Nanobody replacements against acyloxyacyl hydrolase

Target, acyloxyacyl hydrolase from Pseudomonadota: MPVIGMPRHSVVLALSAIVLASLLDPPPSAADNLELQSLGLRARVSEKTLLGDEAPEDFNEYDLSANVALPWEHYATSGWGMGTRLMASAGVLRGAGENALVVSVIPEVTLGSQDGRLLMDLGVGGALFSRHRFGTQDFGGPFQFALTLGIGGPLYRQLGLGYRFLHYSDAGVNGSDTTGADFHMIEFRYRY

Starting nanobody, numbered sequentially along the chain: QVQLVESGGGSVQAGGSLRLSCAASGQTFSILYLGWFRQAPGKEREGVAALRPSFGNTYYADSVKGRFTVSLDNAKNTVYLQMNSLKPEDTALYYCAALGQSIEPINIFTRYDYWGQGTQVTVSA

All structures and outcomes here come from computational prediction rather than measurement.

Trial 1. L32Y+F55Y changed binder L32 in CDR1, which lay against target E35, and F55 in CDR2, which contacted target N33, A69, L70 and P71. The variant was predicted to outperform the starting reference and replaced it. Y32 still touched E35. Y55 stayed against L70 and P71 and hydrogen-bonded to the A69 backbone, while binder R52 bonded to the L70 backbone. These added bonds may have helped, though neither replacement was isolated.

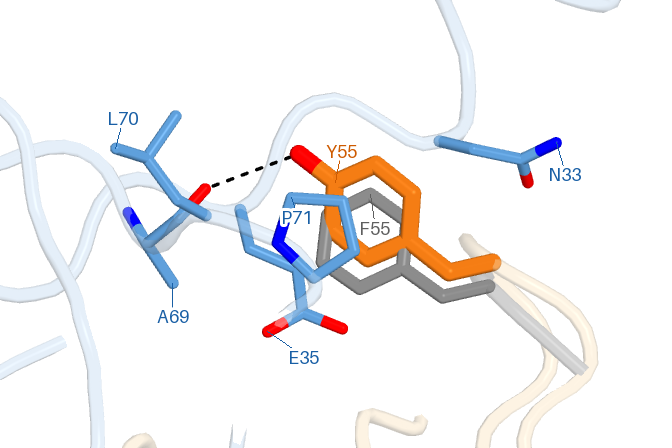
F55Y, with the old side chain gray, the new one orange, and target N33, E35, A69, L70 and P71 blue. Each close-up shows one of several predicted models, with close polar atoms joined by dashes; only those that persist from model to model count as bonds in the text.

Trial 2. S54N+Y55R+I103V replaced binder S54, hydrogen-bonded to target E35; Y55, on the target's A69–P71 stretch; and I103, which grazed target Q37. The interface was predicted to bind far worse than the reference. No reliable pose emerged. Losing the ring against L70 and P71 was one possible cause.

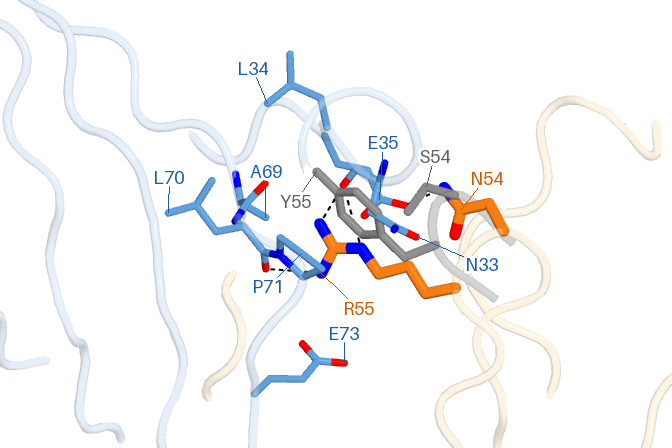
Y55R and S54N near target E35, A69, L70 and P71.

Trial 3. S102R+T110R put arginines into CDR3, where binder S102 touched target Q37 and paired backbones with target Y192, and T110 had no lasting contact. Predicted binding was weaker than that of the reference. The variant could not be placed with confidence, and the old contacts did not explain why.

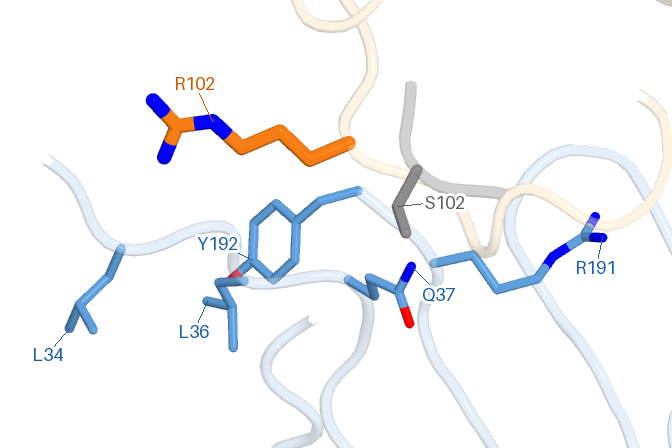
S102R near target Q37, R191 and Y192.

Trial 4. Y32K+Y55F+I106T changed binder Y32, against target E35; Y55, bonded to the target A69 backbone; and I106, which brushed target Y75 and G81. The computed verdict was essentially no change, and the reference stayed. K32 touched E35, T106 met target Q114, and F55 regained its original contacts without the hydrogen bond. Binder S54 lost its packing against E35. The hydroxyl at 55 therefore seemed dispensable in this combination.

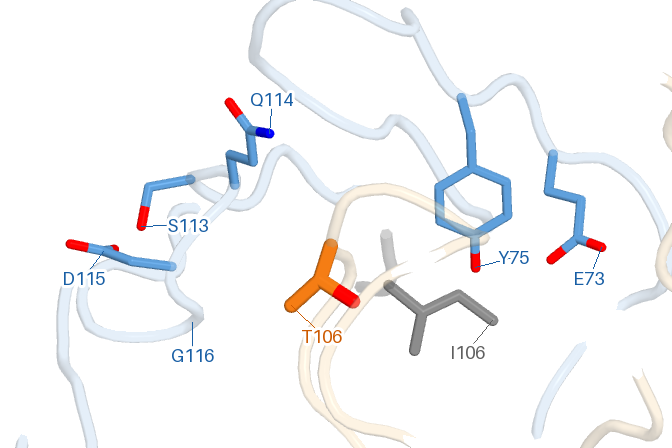
I106T near target Y75, Q114 and D115.

Trial 5. Y55L+I108L placed leucines at binder Y55, which covered target L70 and P71, and I108, which rested on target Y75. This was expected to make binding much weaker. The modelled placement was unreliable. Both sites stayed hydrophobic, suggesting that shape mattered at one or both.

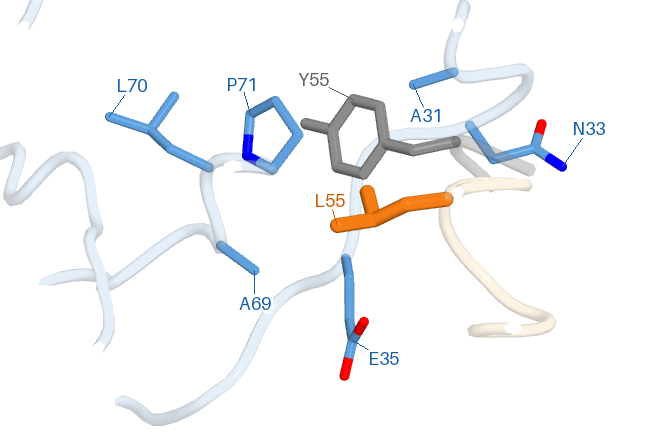
Y55L near target A69, L70 and P71.

Trial 6. Y33L+S54T+N107T altered binder Y33 and S54, hydrogen-bonded to target E73 and E35 respectively, and N107, which touched target Q114. The variant was predicted to perform far worse than the reference. Its pose was uncertain. Leucine cannot donate a side-chain hydrogen bond to E73, a plausible cost, although the threonines may have contributed.

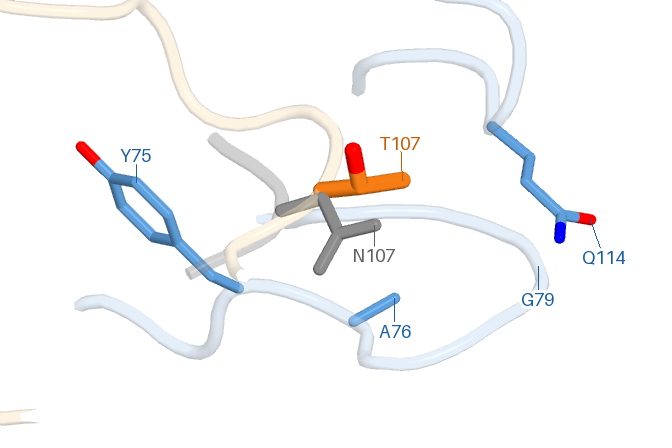
N107T near target Y75, G79 and Q114.

Trial 7. P53V+Y55I+I108M replaced binder P53, which had no consistent contact; Y55, against target L70 and P71; and I108, against target Y75. The modelled interface bound worse than the reference. No dependable pose was found. The ring at 55 was again missing, and removing proline may also have loosened CDR2.

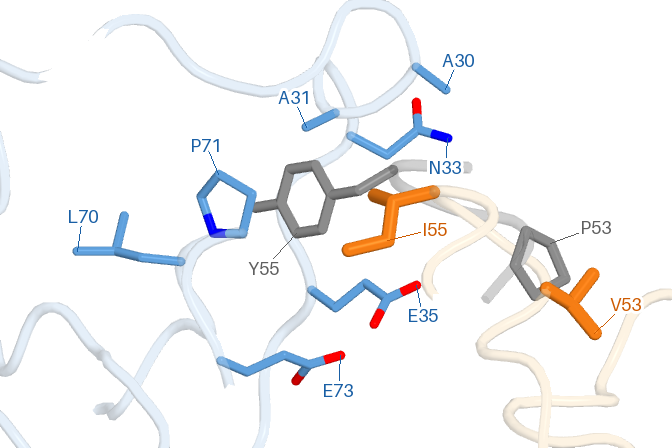
Y55I and P53V near target E35, L70, P71 and E73.

Trial 8. R52K+I103V changed binder R52, which formed salt bridges with target E35 and E73 and bonded to the L70 backbone, and I103, at the edge of target Q37. Binding was predicted to be weaker than for the reference. The pose remained unresolved. Lysine kept the charge but probably could not span these partners as arginine's broad guanidinium group did; I103V was not separately assessed.

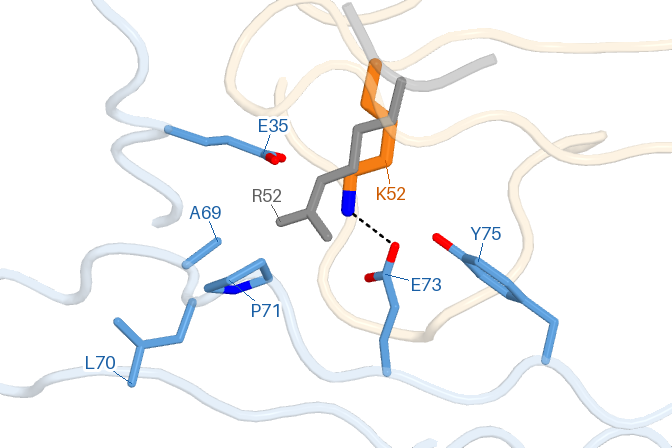
R52K near target E35, L70 and E73.

Trial 9. Y55V+I106R replaced binder Y55, on target A69–P71, and I106, in slight contact with target Y75 and G81. The predicted verdict was a large impairment. No trustworthy complex emerged. Valine may have been too small to cover L70 and P71, or arginine too bulky for position 106.

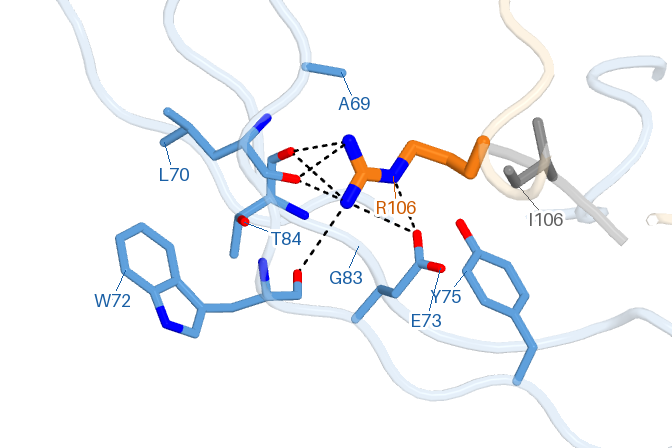
I106R near target E73, Y75 and G83.

Trial 10. R52L+Y59E changed binder R52, bridging target E35 and E73, and Y59, which hydrogen-bonded to E73 and leaned on target Y75. The pair was expected to weaken binding greatly. The binder had no well-defined placement. Removing a positive charge and adding a negative one beside these glutamates probably turned attraction into repulsion.

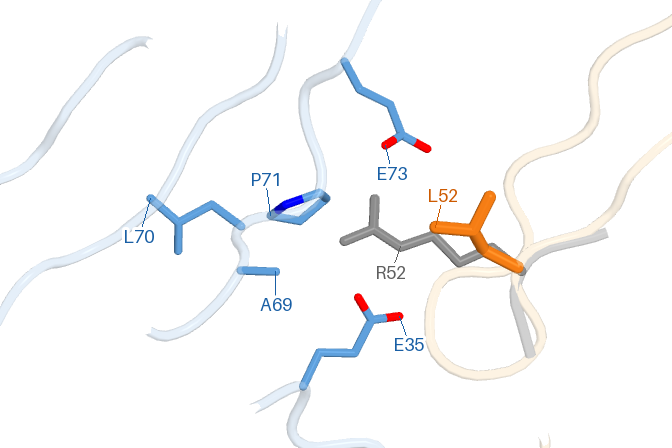
R52L laid onto the earlier design's pose, near target E35, L70 and E73.

Trial 11. Y33L+Y59V replaced binder tyrosines that both hydrogen-bonded to target E73, with Y59 also touching target Y75. Predicted performance fell far below the reference. The model gave no credible pose. Neither new side chain could donate a hydrogen bond, which likely left the E73 carboxylate short of partners.

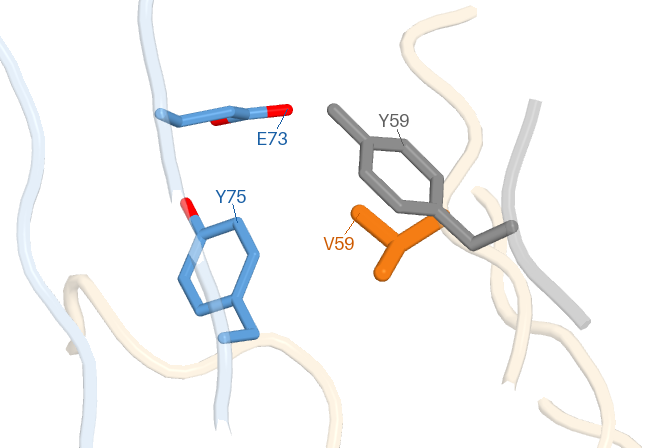
Y59V near target E73 and Y75.

Trial 12. Y33F+N57G changed binder Y33, bonded to target E73, and N57, bonded to the target P71 backbone. The interface was computed to bind far worse. Its geometry was uncertain. A ring survived at 33, but both side-chain donors were gone, pointing to lost hydrogen bonds or to extra flexibility from glycine.

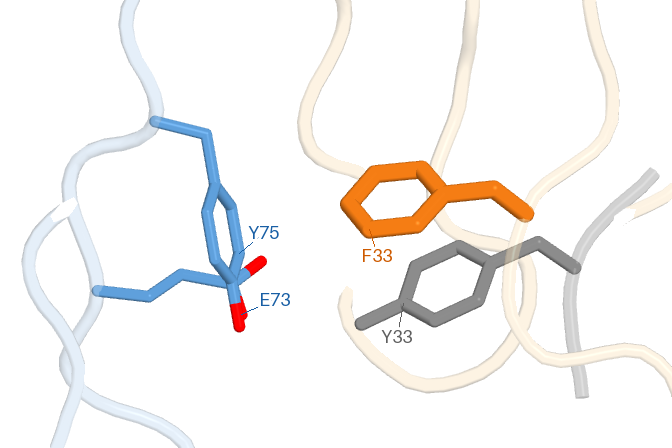
Y33F near target E73 and Y75.

Trial 13. N57H+I106L replaced binder N57, which bonded to the target P71 backbone, and I106, which skimmed target Y75 and G81. Predicted binding was far weaker than that of the reference. No convincing pose resulted. Histidine may not have reproduced the amide's bonding geometry, but the cause remained unclear.

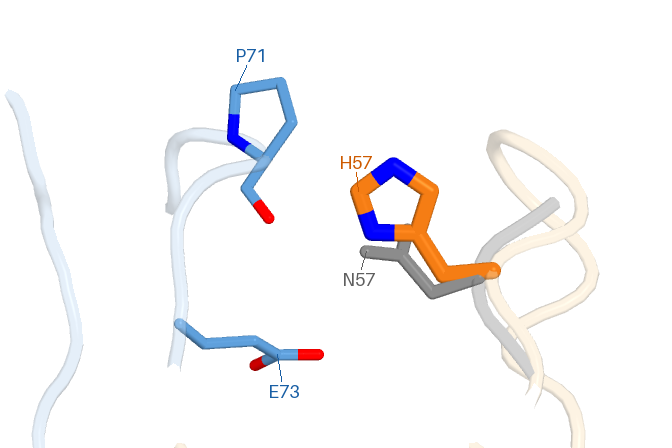
N57H laid onto the earlier design's pose, near target P71 and E73.

Trial 14. I106S+N107F+I108P rewrote a CDR3 segment where binder I106 brushed target Y75 and G81, N107 touched target Q114, and I108 rested on Y75. The predicted verdict was improvement, and this became the reference. F107 spread across target Y75, G79, W80, G81, S113 and Q114. P108 kept the Y75 contact, S106 grazed E73 and Y75, and binder S102 gained a bond to the target Q37 backbone. The ring probably filled space left open by the glycines, while proline may have steadied the loop; their contributions were not separated.

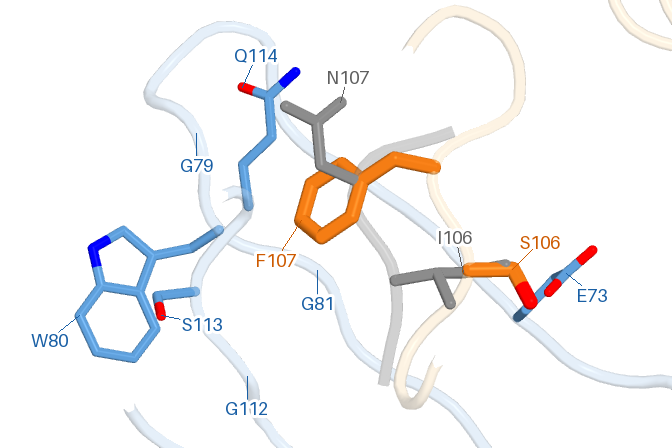
N107F and I106S near target E73, G79, W80, G81 and Q114.

Trial 15. Y32K+P105G+F107N changed binder Y32, which touched target E35 and bonded to the L36 backbone; P105, against target G81, M82 and G112; and F107, on its broad patch. These replacements were expected to weaken binding relative to the reference. The pose shifted, K32 and G105 made only faint contacts, and N107 reached just Y75 and Q114. Binder T110 gained a bond to Q114, but Y59 lost its packing against target E73 and E104 its salt bridge to target R189. Reduced CDR3 packing was a likely cause.

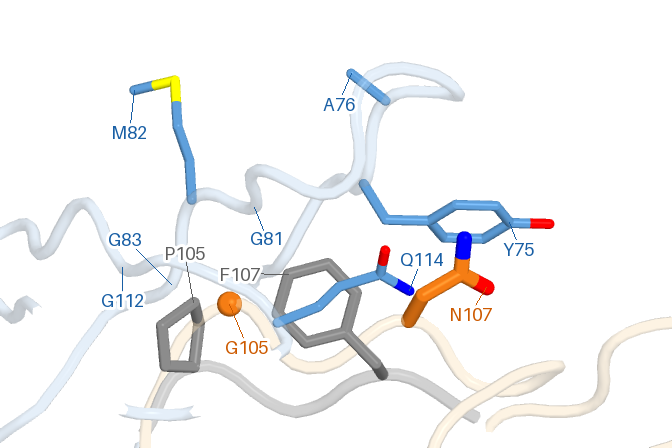
F107N and P105G near target Y75, G81, M82, G112 and Q114.

Trial 16. Y32S+S102K replaced binder Y32, beside target E35 and L36, and S102, bonded to the backbones of target Q37 and Y192. The variant was predicted to perform on par with the reference, which was retained. S32 hardly reached E35. K102 lost serine's side-chain bonds but still touched Q37 and Y192 and paired backbones with Y192. That pairing needs no particular side chain, which may explain the tolerance and suggests that T110R, or arginine specifically, hurt in trial 3.

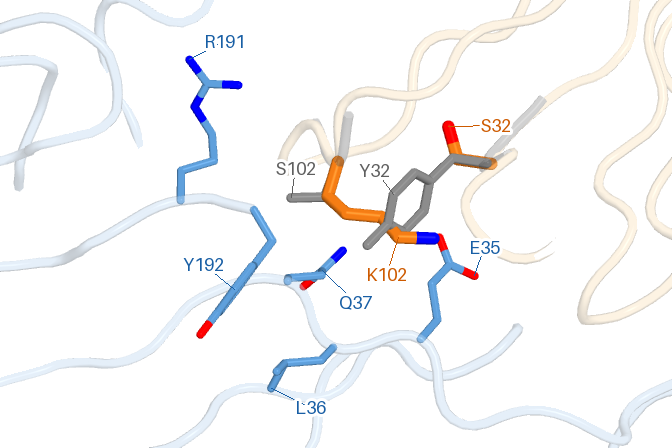
S102K and Y32S near target E35, L36, Q37 and Y192.

Trial 17. Y33R+R111F changed binder Y33, hydrogen-bonded to target E73, and R111, which had no persistent contact. The interface was predicted to bind better, and the variant became the reference. R33 formed a salt bridge with E73, and F111 settled against target D115. Binder N57, E104 and the S106 backbone gained hydrogen bonds to target E73, Q37 and Y75, respectively. Unlike leucine or phenylalanine at 33, arginine still donated to E73 and added opposite charge, a plausible benefit that could not be separated from R111F.

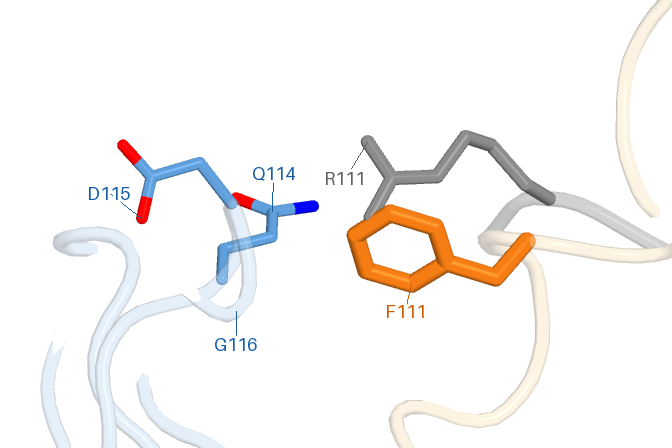
R111F near target Q114, D115 and G116.

The best design came from trial 17 and carried L32Y+Y33R+F55Y+I106S+N107F+I108P+R111F. It was predicted to bind far better than the start, with moderate confidence in the interface.

Final nanobody: QVQLVESGGGSVQAGGSLRLSCAASGQTFSIYRLGWFRQAPGKEREGVAALRPSYGNTYYADSVKGRFTVSLDNAKNTVYLQMNSLKPEDTALYYCAALGQSIEPSFPFTFYDYWGQGTQVTVSA

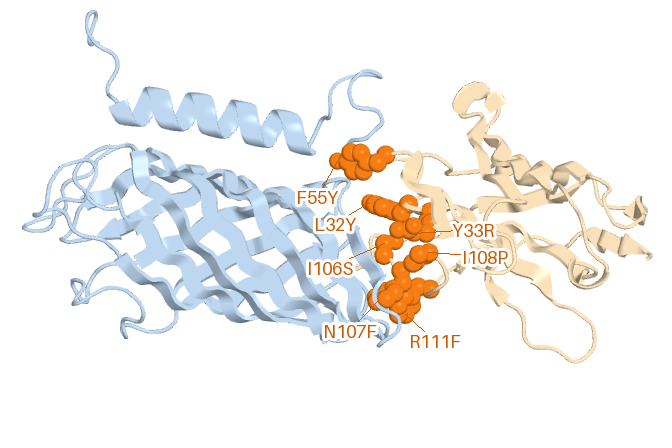
The whole final complex, with the target pale blue, the binder pale orange and side chains differing from the start as orange spheres.

The predictions favored surrounding target E35 and E73 with positive charge and hydrogen-bond donors: arginine at binder positions 33 and 52, supported by S54, N57 and Y59. Target L70 and P71 suited an aromatic ring at binder 55, either tyrosine or phenylalanine. In CDR3, they favored phenylalanine at 107 across target G79–G81 and Q114, flanked by P105, a small polar residue at 106, and P108 against target Y75. Binder 102 paired backbones with target Y192, F111 touched target D115, and E104, never varied, formed a salt bridge with target R85. Position 32 tolerated varied side chains.

The predictions disfavored removing donors or adding negative charge near E73, replacing R52 even with lysine, putting nonaromatic residues at 55, and shrinking P105 and F107 together. Every trial combined replacements, so these single-position preferences remained inferences.